Client: The target is a winged helix-turn-helix transcriptional regulator from unclassified Escherichia.

Target sequence: MNTELNFDDETGVLMFGKKSTRLSPKEAALFSSLMHKQQSDSILPRNELAQSVWGERWEVISNNNIQQLILQLRRKIDAVGGPVIIENIYKRGYKMTIHAQGAGNAIRRNLITRFVSLILNFI

Starting nanobody: QVQLVESGGGLVQAGGSLRLSCAASGRTSSILGDGWFRQAPGKERDIVAAIVVKSGRTYYADSVKGRFTISRDNAKNTVYLQMNSLKPEDTAVYYCNALVALPEPNEYETSWGQGTQVTVSS

Here is the predicted structure of the unmutated complex.
């Protein structure tokens, strides 16, 4: 079993095994920020999350907006069967954990993800 | 599901030409695009060319631009790779892949063919 979660940050394509989906721009920004924190096993604080996704308007973003975006991202991850859990850490923020088979916890960009991105970008 | 069958491989001398075919069967109306890939001995599989069904737009790896042409017969659900000016470095197993839309919105699946051997002798 050499199946890894794959992500292309330029197009938002997320892939696991032979299944793929395309993240919205906001979902891709959220996933990228969670992925960066995951590399150091760190929590993505609420304010940092909001800044990464909504930019300079981050201060006016409600907790409900963030919760809805997290829900949308979880659904996309589940759709490809990705071995990823996004946990709400009460009063701290969100943390992503990768439970890949064989204890790997890297998210990669591979050849098939590039092919999927090419096709989806041009339809 | 979509099944893909490659054909047209063989042995050819450098400078020669071959045309590969990839015939699709099954849920072919859900195919969004096709790609040709190749895997040389001891190397990782690599993309060669891709084509989008609706728009007809194409992509080529730099190493094959100007020599290879991807095309698609939408009525037959068959994708082709015309390979001209072949070089020994083009020796590989050639695979086709299709990106298929699933019934759920924004969900996709890829399918591989079994491959066809292309050997280019000096």
């Amino acid at each position: 079993m050499n199946t890894e979660l794959n992500f292309d940050d330029e197009t938002g394509v997320l892939m696991f095994g032979k299944k793929s989906t395309r993240l919205s721009p906001k979902e891709a920004a959220l996933f990228s920020s969670l992925m960066h924190k995951q590399q150091s096993d760190s929590i993505l604080p609420r304010n940092e999350l909001a800044q990464s996704v909504w930019g300079e308007r981050w201060e006016v973003i409600s907790n409900n907006n963030i919760q809805q975006l997290i829900l949308q991202l979880r659904r996309k991850i589940d759709a490809v069967g990705g071995p990823v859990i996004i946990e709400n850490i009460y009063k701290r923020g969100y943390k992503m954990t990768i439970h890949a088979q064989g204890a790997g916890n890297a998210i990669r960009r591979n050849l098939i993800t590039r092919f999927v991105s090419l096709i989806l970008n041009f339809i | 599901q979509v099944q893909l069958v490659e054909s047209g491989g063989g042995l050819v001398q450098a400078g020669g030409s071959l045309r590969l075919s990839c015939a699709a069967s099954g849920r072919t109306s859900s195919i969004l695009g096709d790609g040709w890939f190749r895997q040389a001995p001891g190397k990782e599989r690599d993309i060669v060319a891709a084509i989008v069904v609706k728009s007809g737009r194409t992509y080529y790896a730099d190493s094959v631009k100007g020599r290879f042409t991807i095309s698609r017969d939408n009525a037959k659900n068959t994708v082709y790779l015309q390979m001209n000016s072949l070089k020994p470095e083009d020796t590989a197993v050639y695979y086709c892949n299709a990106l298929v839309a699933l019934p759920e919105p924004n969900e996709y699946e890829t399918s591989w063919g079994q491959g066809t051997q292309v050997t280019v002798s000096s």

Consultant: Every structure and outcome here comes from comparing computed models of the complex, and none is measured.

Client: Numbering sequentially along each chain, what does the first round, p.Gly33Ser + p.Tyr108Pro, do to the nanobody?

Consultant: Predicted binding is far weaker, so the starting design remains the baseline. Tyr108 in CDR3 lies against target Thr21 and Leu120 and shares a backbone hydrogen bond with target Ser20. Gly33 in CDR1 only grazes target Phe115 and Ile119. The variant cannot be placed reliably. Proline lacks both an aromatic ring and a backbone NH, which may matter, but the edits are not separated.

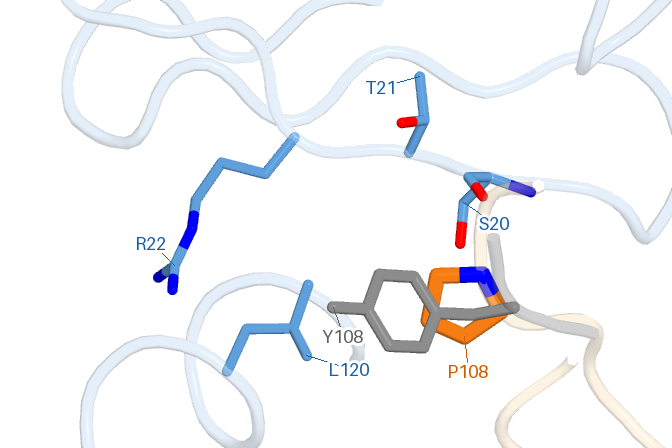
The p.Tyr108Pro edit overlaid on the earlier pose, with the old side chain gray, the new one orange, and target Ser20, Thr21, Arg22 and Leu120 blue. The close-ups each come from a single predicted structure, whose polar contacts are dashed; some don't hold up in repeat predictions, and the text doesn't count them.

Client: What about p.Gly33Asp + p.Arg57Lys?

Consultant: This is predicted to bind far worse and is dropped. Arg57 in CDR2 rests against target Phe122 in the baseline, while the variant has no trustworthy placement. A charge at binder position 33 may suit the nearby hydrophobic helix poorly, though the lysine could also contribute.

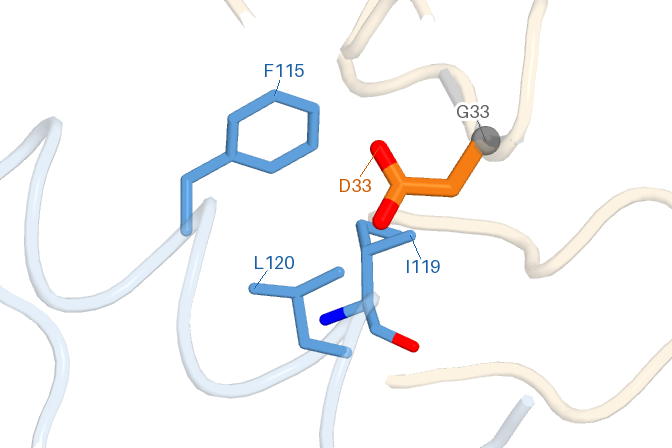
The p.Gly33Asp edit overlaid on the earlier pose, near target Phe115, Ile119 and Leu120.

Client: And p.Thr110Asn, in CDR3?

Consultant: Predicted binding is improved, and this becomes the baseline. Both residues make the same backbone hydrogen bond with target Lys18. Elsewhere, framework Asp46 replaces Arg45 against target Leu111. These contacts do not clearly explain the gain.

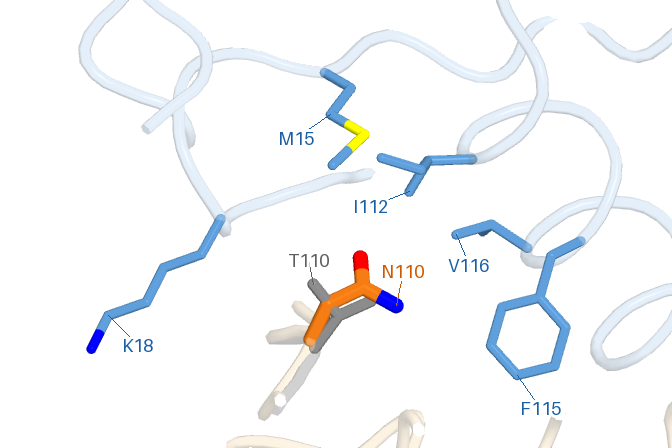
The p.Thr110Asn edit with target Met15, Lys18 and Ile112.

Client: How does p.Leu99Phe + p.Tyr108Phe fare?

Consultant: Predicted binding is stronger, and both CDR3 edits are kept. Baseline Leu99 touches target Val116, Ile119 and Leu120, and Phe99 reaches Phe115 as well. Phe108 retains the backbone bond to target Ser20 and the contact with Leu120, while settling against Ser20 and Thr21. Framework Asp46 leaves target Leu111. A broad ring at position 99 plausibly covers the hydrophobic helix better, but this round alone cannot divide the credit.

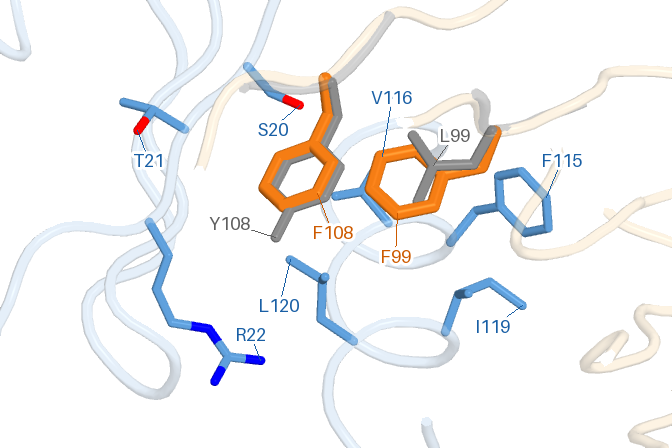
The p.Leu99Phe + p.Tyr108Phe edits with target Ser20, Thr21, Phe115, Val116, Ile119 and Leu120.

Client: What happens with p.Phe99Leu + p.Asn106Gly?

Consultant: The pair is expected to hurt, so the baseline stands. Leu99 gives up target Phe115. In CDR3, the Asn106 side chain hydrogen-bonds to target Thr21 and the backbone of Arg22, whereas glycine keeps only the bond from its own backbone to Thr21. Either loss could be responsible.

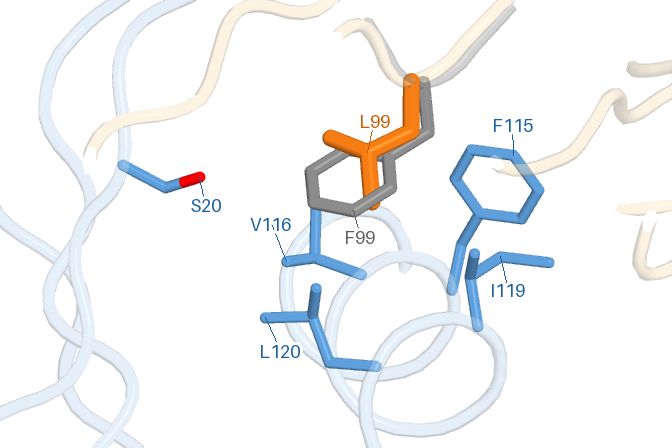
The p.Phe99Leu edit beside target Phe115, Val116, Ile119 and Leu120.

Client: What does p.Gly33Ala + p.Phe108Val do?

Consultant: Predicted binding is greatly reduced, and neither edit is kept. There is no dependable model of the new contacts. Valine may be too short to span target Ser20, Thr21 and Leu120 as the ring does, but alanine also adds a methyl near target Phe115 and Ile119, so the cause stays open.

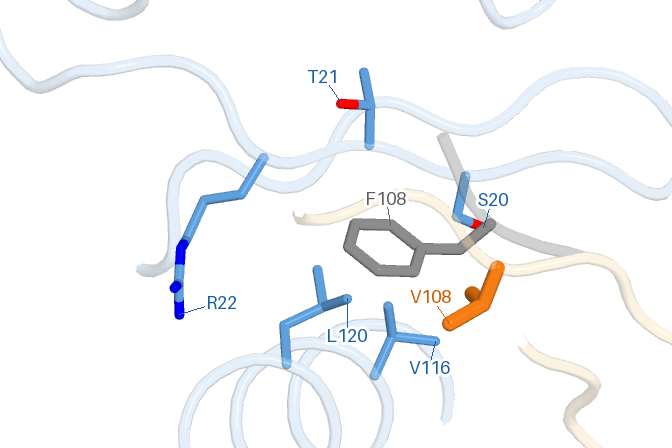
The p.Phe108Val edit with target Ser20, Thr21 and Leu120.

Client: And p.Phe99Leu by itself?

Consultant: It is predicted to bind worse, so Phe99 stays. Leucine still meets target Val116, Ile119 and Leu120 but misses Phe115, and binder Phe108 no longer nestles against target Ser20. This round isolates position 99, suggesting that the larger aromatic side chain fills the space better and may support the neighbouring ring.

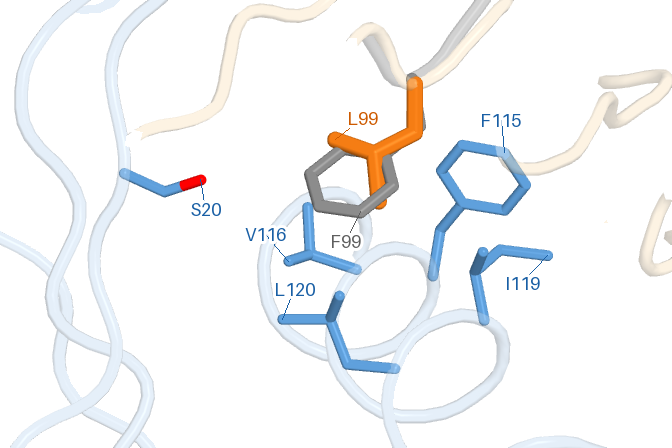
The lone p.Phe99Leu edit with target Ser20, Phe115, Val116, Ile119 and Leu120.

Client: How about p.Asn106Gly + p.Phe108Ser?

Consultant: Predicted binding is far weaker, and the baseline holds. The variant's position on the target is uncertain. The edits remove the side chain that bonds to target Thr21 and Arg22, along with the ring lying between that strand and Leu120. Together they probably loosen CDR3's hold on the strand.

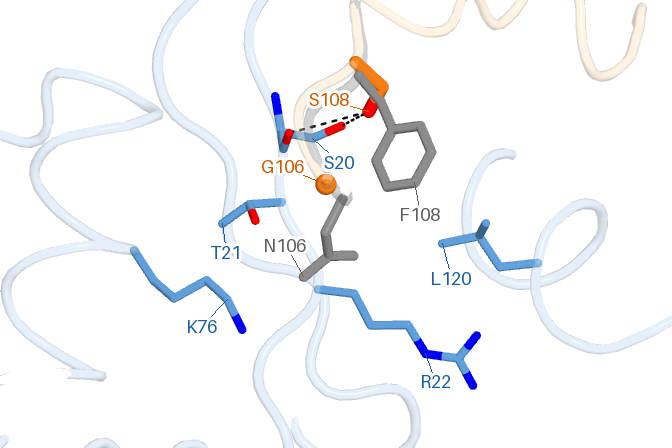
The p.Asn106Gly + p.Phe108Ser edits with target Ser20, Thr21, Arg22 and Leu120.

Client: What comes of p.Gly33Ser + p.Ser55Asn?

Consultant: Predicted binding is essentially unchanged, and the pair is not adopted. Ser33 makes fuller contact with target Ile119 than glycine does. In CDR2, Ser55 only brushes target Phe122, while Asn55 hydrogen-bonds to its backbone. However, binder Phe37, Val52 and Asn97 lose touch with target Leu111, Ile119 and Phe115, respectively. Gains and losses may cancel. Position 33 can evidently accept serine, at least in this combination.

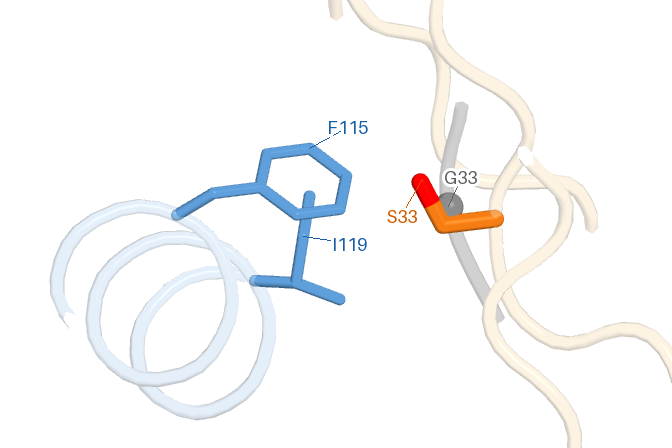
The p.Gly33Ser edit beside target Phe115 and Ile119.

Client: What is the effect of p.Asn106Phe?

Consultant: Predicted binding is reduced, so asparagine stays. The bond from the binder's backbone to target Thr21 survives, but the side-chain bonds to Thr21 and Arg22 disappear. The ring finds no steady contact in exchange, and a new touch between binder Asn110 and target Ile112 apparently does not compensate.

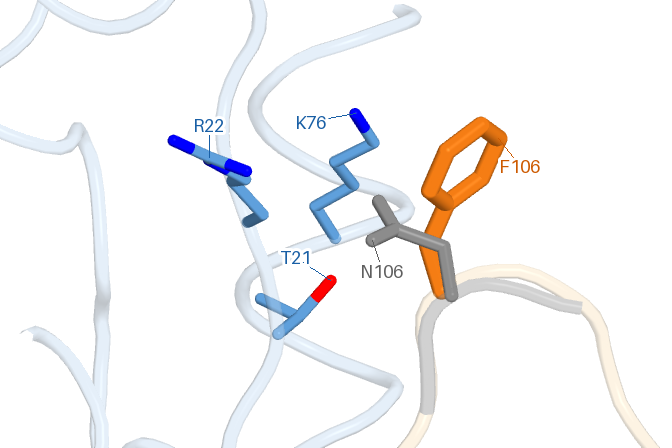
The p.Asn106Phe edit with target Thr21, Arg22 and Lys76.

Client: And p.Glu107Met, next door in CDR3?

Consultant: This is expected to help, and it joins the baseline. Glutamate touches target Ala79, whereas methionine reaches both Ala79 and Val80. A flexible nonpolar side chain probably suits this hydrophobic patch better than a carboxylate does. Binder Asn110 also gains contact with target Ile112.

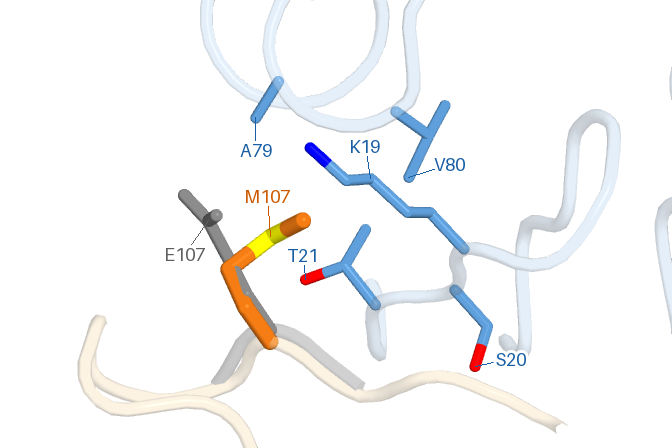
The p.Glu107Met edit with target Lys19, Ala79 and Val80.

Client: Where does p.Ser55Phe + p.Asn97His lead?

Consultant: It is predicted to bind far worse and is set aside. Phe55 finds no lasting partner, where serine skims target Phe122. His97 in CDR3 touches target Phe115, as asparagine does. Further along, binder Glu109 loses its packing and salt bridge with target Lys18, although Met107 gains target Lys19 and Asn110 adds hydrogen bonds to target Lys18 and Ser20. The bulkier histidine may shift the loop at the salt bridge's expense, but neither edit is tested alone.

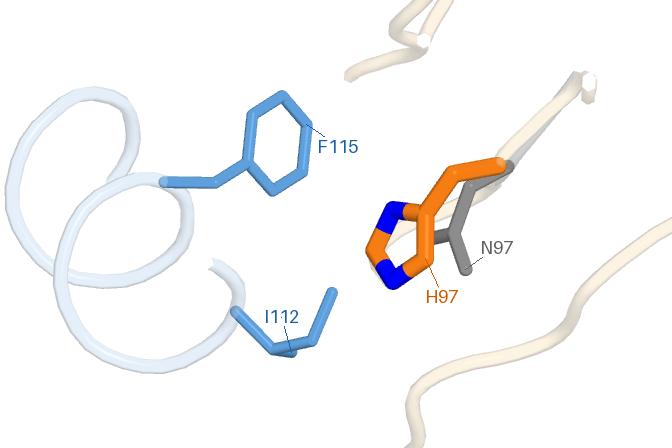
The p.Asn97His edit beside target Ile112 and Phe115.

Client: What about p.Gly33Glu + p.Ile51Ala?

Consultant: Predicted binding is sharply reduced, leaving the baseline in place. Gly33 and CDR2's Ile51 have only marginal contact with the target helix around Ile119, and the variant yields no reliable arrangement. Glutamate may force charge and bulk against that nonpolar surface, while trimming Ile51 could disturb the nanobody's own packing.

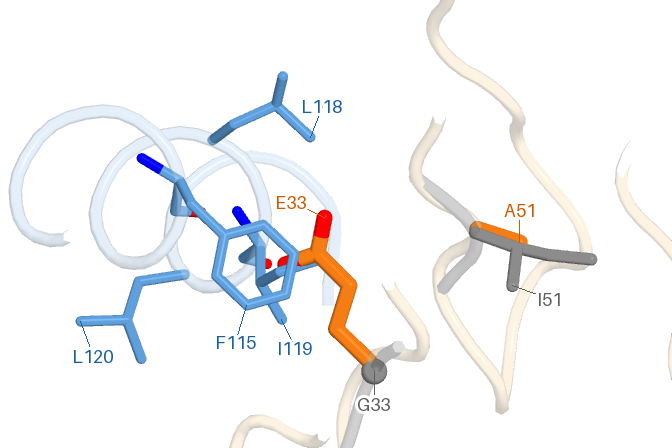
The p.Gly33Glu + p.Ile51Ala edits overlaid on the earlier pose, with target Phe115, Leu118, Ile119 and Leu120.

Client: How does p.Tyr59Met + p.Phe99Gly compare?

Consultant: Predicted binding is much weaker, and both edits are discarded. Met59 in CDR2 preserves tyrosine's contact with target Leu118. Gly99, however, scarcely reaches target Phe115 and Ile119 and loses Val116 and Leu120. Binder Val52 also leaves target Ile119, while Met107 gains target Lys19. Losing the ring at 99 is the likelier cause, given the leucine result, though the methionine edit may contribute.

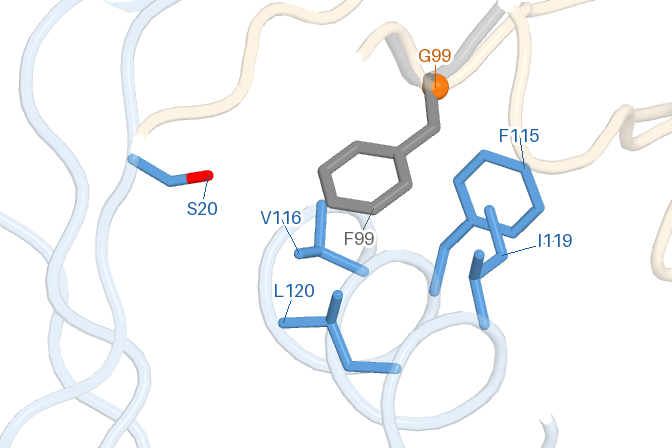
The p.Phe99Gly edit with target Phe115, Val116, Ile119 and Leu120.

Client: What does p.Asn106Val give?

Consultant: Predicted binding is about the same, and the baseline keeps Asn106. Valine loses the side-chain hydrogen bonds but retains the backbone bond to target Thr21 and leans against Arg22. That packing, which phenylalanine does not achieve, may offset the loss. Asparagine's side-chain bonds therefore look replaceable.

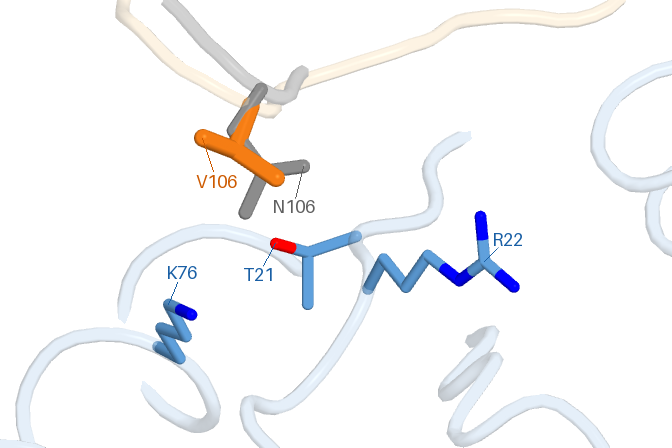
The p.Asn106Val edit with target Thr21, Arg22 and Lys76.

Client: And p.Val52Ala + p.Ser55Asn, both in CDR2?

Consultant: The pair is predicted to bind better and becomes the baseline. Val52 contacts target Ile119, Phe122 and Ile123, while Ala52 meets only Phe122. Asn55 turns serine's glancing contact into a hydrogen bond with the backbone of Phe122. The smaller alanine may let the loop settle around the helix end. Still, Asn55 brings no net gain alongside Ser33, and Ala52 is never tested alone, so the credit belongs to the pair.

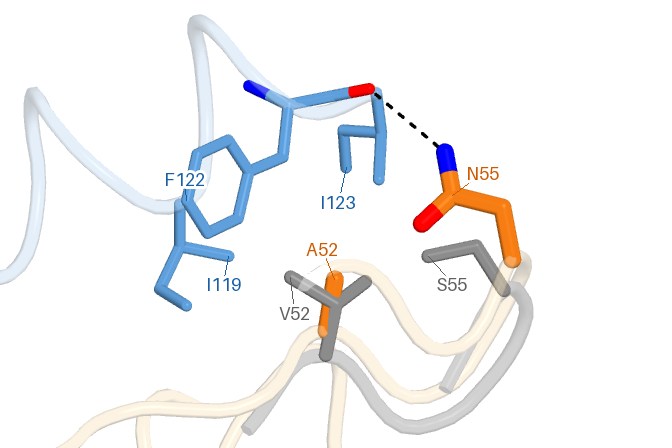
The p.Val52Ala + p.Ser55Asn edits with target Ile119, Phe122 and Ile123.

Client: Which design is best overall?

Consultant: This latest baseline, carrying p.Val52Ala + p.Ser55Asn + p.Leu99Phe + p.Glu107Met + p.Tyr108Phe + p.Thr110Asn. Its predicted binding is far stronger than the starting design's, and its interface is modelled with confidence.

Final sequence: QVQLVESGGGLVQAGGSLRLSCAASGRTSSILGDGWFRQAPGKERDIVAAIAVKNGRTYYADSVKGRFTISRDNAKNTVYLQMNSLKPEDTAVYYCNAFVALPEPNMFENSWGQGTQVTVSS

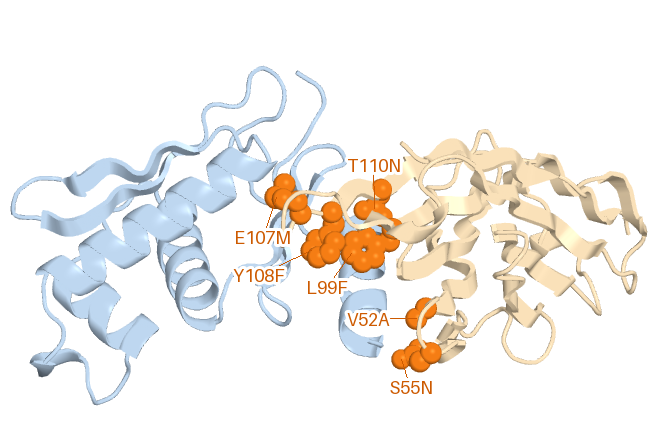
The whole final complex, with the target pale blue, the binder pale orange and side chains that differ from the start as orange spheres.

Client: So what does this target want from a binder?

Consultant: The predictions favor broad nonpolar coverage of the target helix from Leu111 to Phe122. Binder Phe99 is central, with its ring preferred over leucine. Framework Phe37, Ile47 and Trp112 cover the patch formed by target Leu111, Ile112 and Phe115, while Asp46 forms a salt bridge with target Arg114. At the other end, binder Arg57 and Tyr59 meet target Phe122, where small Ala52 paired with hydrogen-bonding Asn55 is favored.

They also favor a CDR3 that runs along target Lys18 to Arg22, held by backbone hydrogen bonds from binder positions 106, 108 and 110. The preferred side chains are asparagine or valine at 106, nonpolar methionine at 107, an aromatic ring at 108 and asparagine at 110, with Glu109 keeping its salt bridge to target Lys18.

The predictions argue against shrinking binder position 99 or putting phenylalanine at 106. Proline, valine or serine at 108, alanine or an acidic residue at 33, and Phe55 combined with His97 also look risky, though those warnings all rest on paired edits.